Scientist: A tyrosine on a loop, with lysines, arginines and a phenylalanine in the surrounding surface, marks a site on phospholipase D from Rickettsia conorii.

The target sequence is: QNPDYFTNLISQKSLALSALQIKHYNISELSRSKVSTCFTPPAGCTKFIANQIDKAEESIYMQAYGMSDALITTALINAQARGVKVRILLDRSNLKQKFSKLHELQRAKIDVDIDKVPGIAHNKVIIIDKKKVITGSFNFTAAADKRNAENVIIIEDQELAESYLQNWLNRKASN

The starting design, a two-helix minibinder of 64 residues, is: MDDLDDDELEELSMDIVEAIHYAEYALQRSGGGAADAYRRRIRELNALLDRTDRAMDRRERENQ

Predicted complex (target, then binder):
């Protein structure tokens, strides 16, 4: 056999490791049912989530407790600039917290409301194009990405996404 | 609190909000001296939250 064949095998393994470097975002593409995961540490889930938002074409419905991450905020603003419908429900604590991106989102004219649930609006959910759900333990904060042990699951399933969207609408209506 | 970086200060603030929520929940289910204790705890937690806000304000001014 020739050196080019062996070199090509190493290159294919390097490409596989590059696809697995999506794993330094702790993403798994093992499921045929269109499920991906990302775990912290190491950091990288913020970028993965922002990349999903960058691909939105129709709508984003979001629920958050902690919302301070700049990359995700920028991705949401850019989605609206592309014509994507962006609607966000945040916990009331965002009204007083200086690190919150609430006011930046409002300045960008994104439809941001406060969930008036008596307790804490503790969801960490993004619903994209009514067919993809992003959720898990991950607040949209730098600490979630850099310091905390978190999980993110992304499920591409229209029926599930419609179920999550109905809940978003219920929370909005209950205010 | 001066020794916390911005990420740590944010996490502290979020933890204080959660603690206030649980104390408020407990207060709704309490009477007498227990209720007074929860009211006092909520006041203390709100004061601490205000201190974190002021610390963030100082850092923003210093970074400008």
């Amino acid at each position: 056999q020739n050196p080019d064949y062996f070199t090509n095998l190493i290159s294919q393994k390097s490409l596989a490791l590059s696809a697995l470097q999506i794993k330094h975002y702790n993403i798994s593409e093992l499921s045929r049912s269109k499920v991906s995961t990302c775990f912290t540490p190491p950091a990288g889930c913020t970028k993965f989530i922002a990349n999903q938002i960058d691909k939105a074409e129709e709508s984003i419905y979001m629920q958050a407790y902690g919302m301070s991450d700049a990359l995700i905020t920028t991705a949401l603003i850019n989605a609206q600039a592309r014509g994507v419908k962006v609607r966000i429900l945040l916990d009331r604590s965002n009204l007083k917290q200086k690190f919150s991106k609430l006011h930046e989102l409002q300045r960008a004219k994104i439809d941001v409301d406060i969930d008036k649930v008596p307790g804490i609006a503790h969801n960490k959910v993004i619903i994209i194009d009514k067919k993809k759900v992003i959720t898990g333990s991950f607040n949209f904060t730098a600490a979630a990405d850099k310091r905390n042990a978190e999980n993110v699951i992304i499920i591409e399933d229209q029926e599930l996404a419609e179920s999550y969207l109905q809940n978003w609408l219920n929370r909005k209506a209950s205010n | 609190m001066d020794d916390l970086d911005d990420d740590e200060l944010e996490e502290l603030s979020m933890d204080i909000v959660e603690a206030i929520h649980y104390a408020e929940y407990a207060l709704q289910r309490s009477g007498g001296g227990a209720a007074d204790a929860y009211r006092r705890r909520i006041r203390e937690l709100n004061a601490l939250l205000d201190r974190t806000d002021r610390a963030m304000d100082r850092r923003e001014r210093e970074n400008q």

How should I read its mutants?

Colleague: Every structure and binding effect here is predicted by computation, not measured in a laboratory. All mutations are in the binder, and each mutant is compared with the current lead, initially the starting design.

Scientist: What does E18Y do in the first helix?

Colleague: It is predicted to be deleterious. An acid becomes a bulky aromatic, but neither version can be placed reliably on the target, so contacts cannot explain the loss.

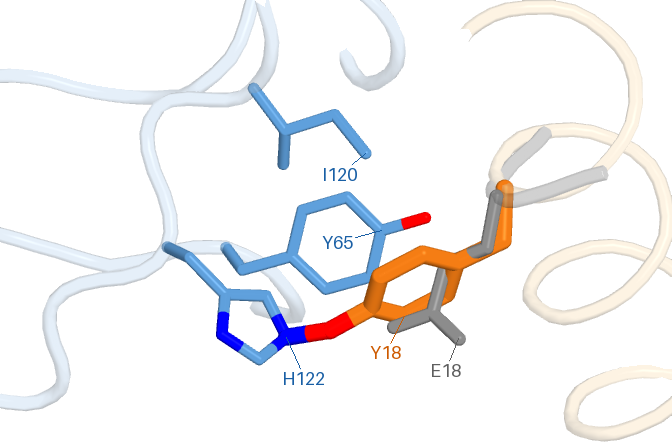
E18Y is shown with the old side chain gray, the new one orange, and target Y65, I120 and H122 blue. These views use one predicted model apiece and draw its polar contacts as dashes; the text goes by what most predictions agree on, which may be fewer bonds.

Scientist: And S13T, in the same helix?

Colleague: Predicted binding is essentially unchanged. Threonine keeps the hydroxyl and adds a methyl group, and the binder's placement remains uncertain. Serine stays.

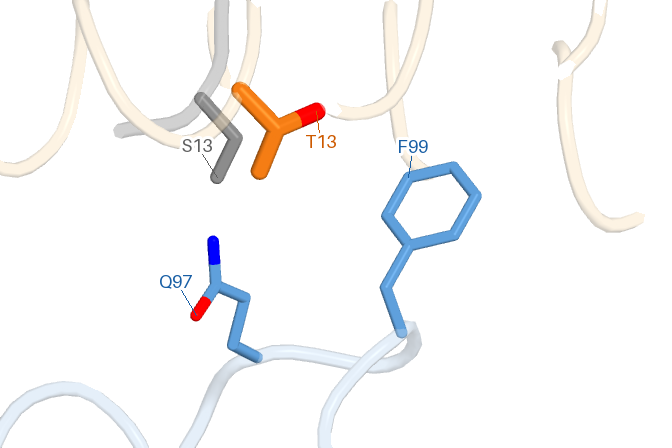
S13T is shown with target Q97 and F99.

Scientist: What about D5Y+E11L+V17F?

Colleague: The combination is predicted to be neutral and is set aside. It adds hydrophobic surface to the opening loop and first helix without producing a well-defined complex.

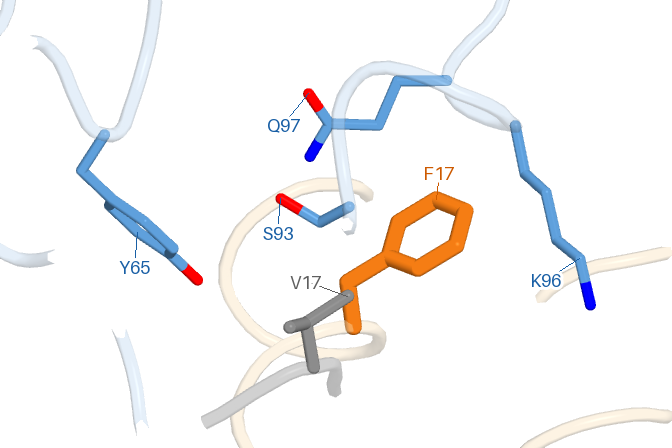
V17F appears with target Y65, S93, K96 and Q97.

Scientist: How does D7W fare?

Colleague: It scores below the starting design. A large indole replaces a small acid early in the first helix, but without a dependable docking position the cause is unclear.

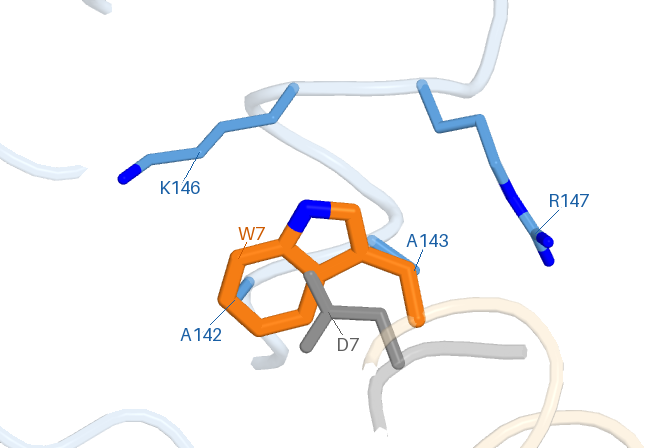
D7W is shown with target A142, A143, K146 and R147.

Scientist: And E8D+E10V?

Colleague: That mutant scores about level with the start and is not kept. One first-helix acid shortens and another becomes hydrophobic, with the binding geometry still unresolved.

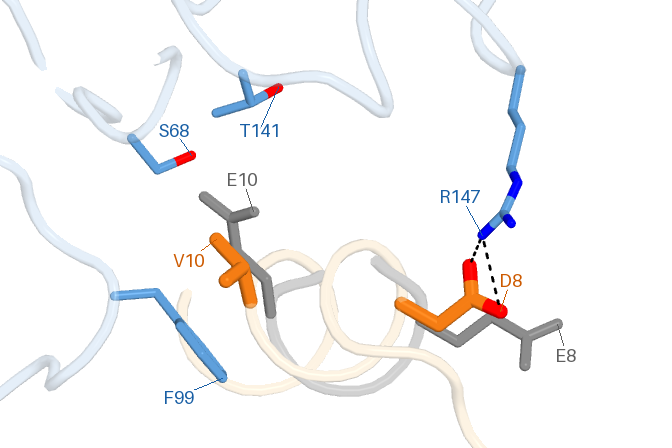
E8D+E10V appears with target S68, F99, T141 and R147.

Scientist: What happens with D53H, in the second helix?

Colleague: Predicted binding is reduced. A largely neutral ring replaces a negative charge, again with no trustworthy contacts to interpret. The starting design remains the current lead.

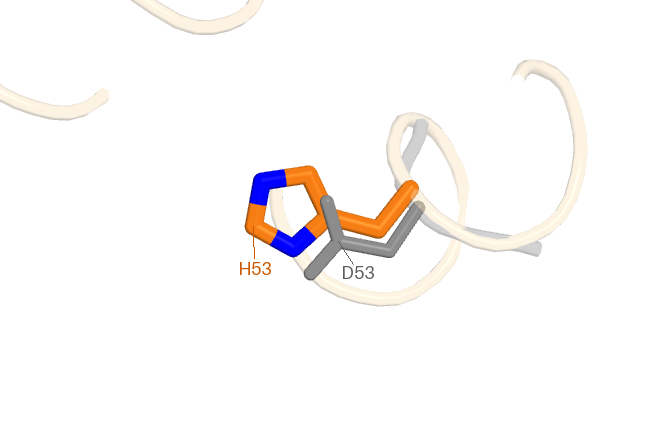
D53H is shown with the old binder superimposed on the new pose.

Scientist: And M14L+D53H?

Colleague: It scores slightly above the start and becomes the current lead. The binder now takes a defined position. Its first-helix L14 rests against target Y65 and G66, with a backbone hydrogen bond to Y65, while its H53 meets target K96 and K98. Since D53H alone is unfavorable, leucine appears to make the difference, at least alongside histidine. Its branched side chain may fit that loop better than flexible methionine.

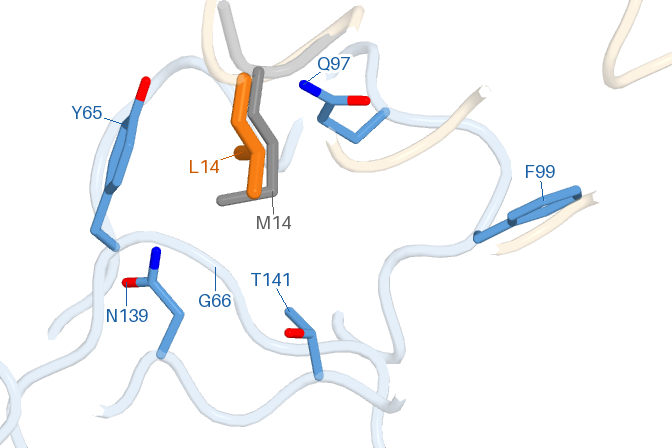
M14L is shown with target Y65, G66, Q97, F99, N139 and T141.

Scientist: What does D6L+V17F do on that background?

Colleague: Predicted binding is greatly improved, and both mutations carry forward. Binder position 6 still touches target F99, now offering the ring a hydrophobic partner. Binder V17 lies against target Y65 and S93, whereas F17 spans S93, K96 and Q97. Elsewhere, binder D7 gains a salt bridge to target R147, and binder E18 a backbone hydrogen bond to target Y65, though some other contacts disappear. V17F was also in the neutral triple mutant, so its value probably depends on the surrounding sequence.

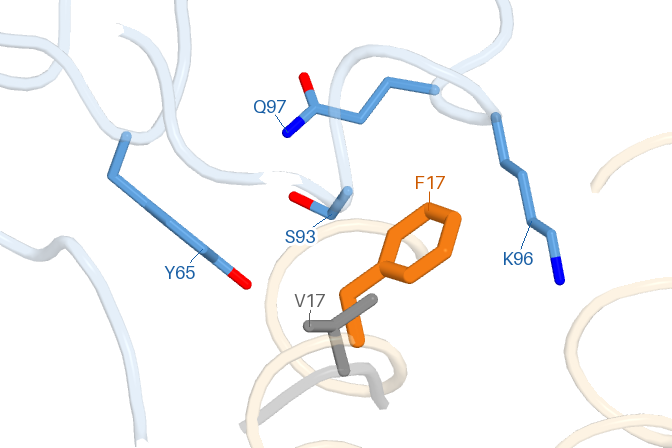
V17F is shown with target Y65, S93, K96 and Q97.

Scientist: How about E11F+D57W, one in each helix?

Colleague: It is predicted to be strongly deleterious and is dropped. In the current lead, E11 sits against target A143 and D57 forms a salt bridge with target K98. With both made aromatic, the binder has no reliable placement. Lost charge pairing or excess bulk could be responsible, and neither mutation can be singled out.

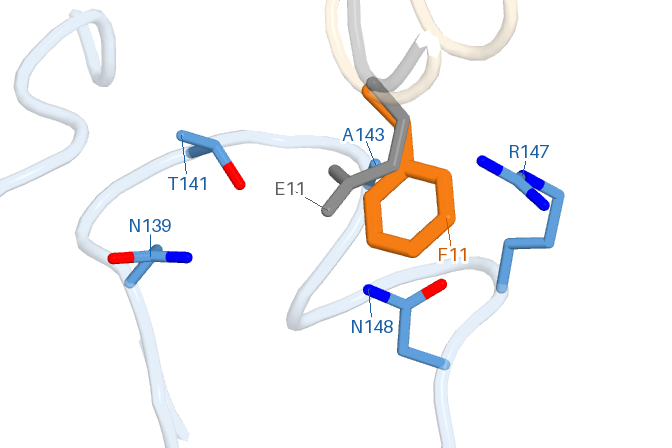
E11F appears with target N139, T141, A143, R147 and N148.

Scientist: And E8D+E10Q?

Colleague: This pair scores below the current lead. Binder E10 hydrogen-bonds to target S68 and touches F99 and T141, but glutamine retains only F99. Binder D8 gains a salt bridge to target R147 as binder D7 loses its own, and binder H21 lets go of target D91. A carboxylate may suit the serine hydroxyl better than an amide does, though the two mutations are not separated.

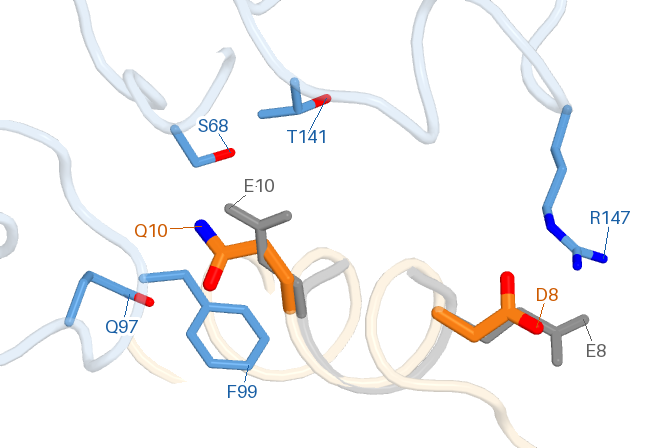
E8D+E10Q is shown with target S68, Q97, F99, T141 and R147.

Scientist: What comes of L6F+Y22E?

Colleague: Predicted binding is reduced, so neither is kept. Phenylalanine meets target F99 just as leucine does, but binder Y22's contact with target I120 vanishes with glutamate, a poor partner for a hydrophobic side chain. Binder D5 and D7 also lose their salt bridges to the target's K146 and R147 patch, although binder E8 gains one. Either mutation could contribute.

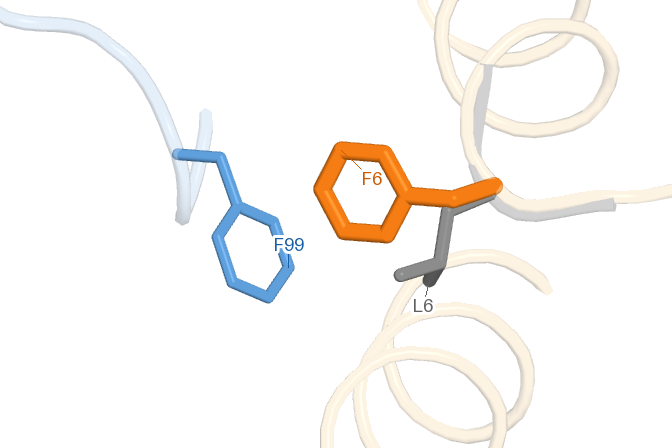
L6F is shown beside target F99.

Scientist: What about F17V alone?

Colleague: It scores far below the current lead. With valine replacing the ring that covers target S93, K96 and Q97, the complex is no longer well defined. This isolates binder F17 as important in this background, presumably because valine is too short to span that surface. Phenylalanine stays.

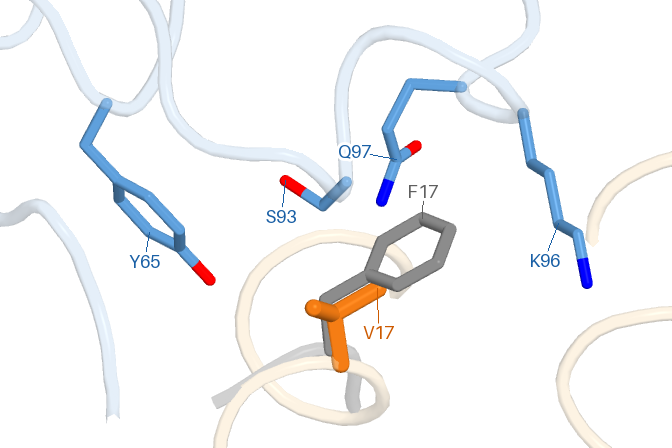
F17V appears with target Y65, S93, K96 and Q97.

Scientist: And L14M+F17L?

Colleague: Predicted binding is slightly reduced, and the current lead stands. Binder L17 reaches the same target residues as phenylalanine, suggesting that a sizeable aliphatic group can do much of the ring's job. Binder M14 still touches target Y65, but loses leucine's backbone hydrogen bond to it and the contacts with G66 and Q97. The small cost could come from either position.

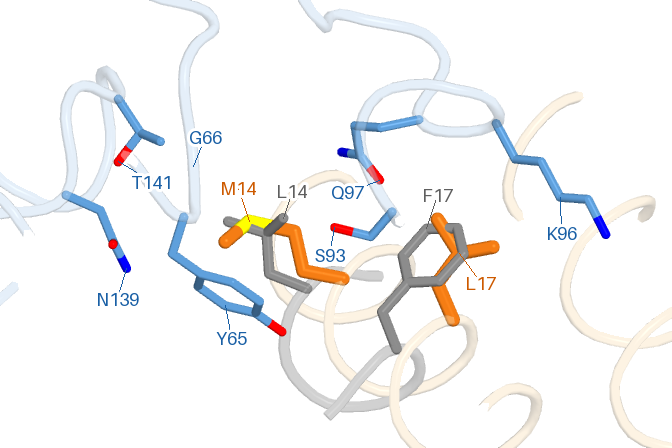
L14M+F17L is shown with target Y65, G66, S93, K96, Q97, N139 and T141.

Scientist: How does L14M+H53Q compare?

Colleague: It is predicted to be deleterious and is discarded. Here methionine keeps the backbone bond to target Y65, but trades G66 and Q97 for N139 and T141. Binder position 53 exchanges its contact with target K98 for a hydrogen bond to the K96 backbone. Both mutants that restore methionine also lose binder E18's backbone bond to target Y65, which fits a preference for leucine without proving it.

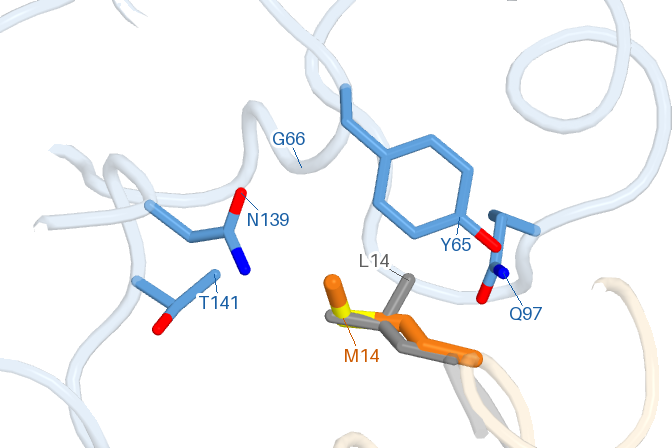
L14M appears with target Y65, G66, Q97, N139 and T141.

Scientist: What about Y22R+Q28M+E44D?

Colleague: Predicted binding is improved, making this the current lead. Binder R22 preserves tyrosine's contact with target I120, plausibly through its long aliphatic stem, where the shorter glutamate does not. Binder positions 28 and 44, in the first and second helices, have no consistent target contact before or after. Binder H21 shifts from target D91 to S93. These contacts do not clearly explain the gain, and no single mutation earns the credit.

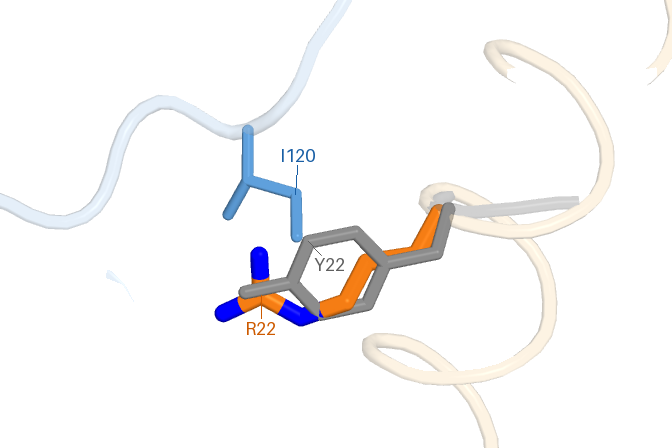
Y22R is shown beside target I120.

Scientist: And L12Y, in the first helix?

Colleague: It is predicted to be beneficial and is kept. Neither leucine nor tyrosine stays in touch with the target, so the effect is probably indirect, perhaps through how the helix sits. Binder E18 now lies against target Y65, and binder H21 leaves target S93 to hydrogen-bond with D91 and R92.

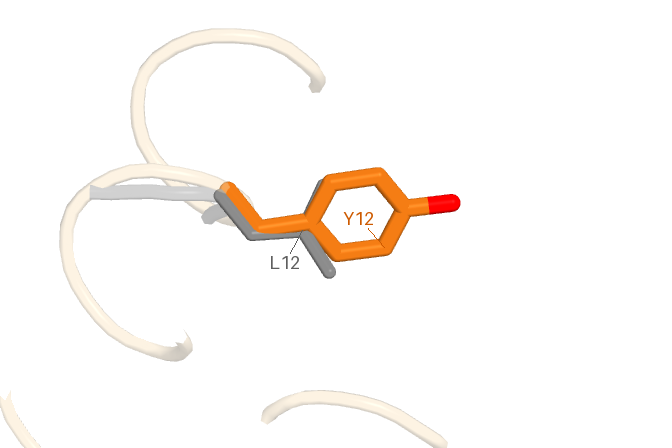
L12Y is shown, with no target residue near enough to draw.

Scientist: Which design is best overall?

Colleague: The one carrying D6L+L12Y+M14L+V17F+Y22R+Q28M+E44D+D53H. It scores far above the start, with a confidently predicted interface.

Its sequence is: MDDLDLDELEEYSLDIFEAIHRAEYALMRSGGGAADAYRRRIRDLNALLDRTHRAMDRRERENQ

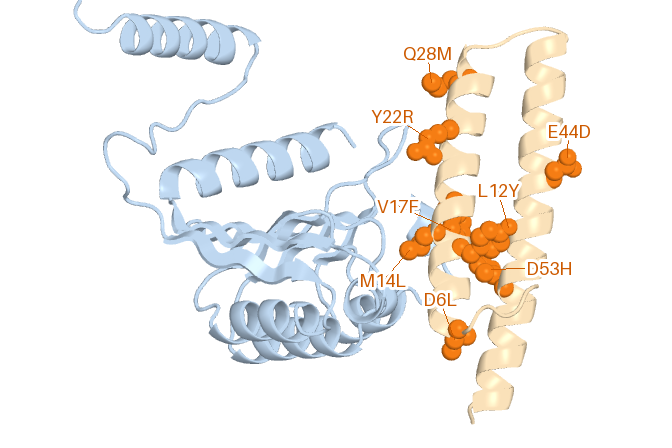
The final complex is shown with the target pale blue, the binder pale orange, and side chains that differ from the start as orange spheres.

Scientist: So what does this target want from a binder?

Colleague: The predictions favor a first helix with a hydrophobic center: leucine at 14 against target Y65 and Q97, and a large hydrophobic side chain at 17 across target S93, K96 and Q97. Phenylalanine there has the clearest support. On either side, binder L6 covers target F99, binder R22 reaches target I120, and in the final model binder Y25 and M28 rest on target P118.

Polar partners surround that center. Binder acids D5, D7, E24 and D57 pair with target R147, K146, R92 and K98, respectively. Binder E10, E11 and E18 hydrogen-bond to target S68, N148 and H122, and binder H21 to target D91 and R92. From the second helix, N46 bonds to target K96, while H53, M56 and E60 cover the target's K98 and F99.

The predictions argue against shrinking binder position 17 to valine. More tentatively, since these mutations come in pairs, they disfavor methionine at 14, glutamine at 10, glutamate at 22, and bulky aromatics in place of the acids at 11 and 57.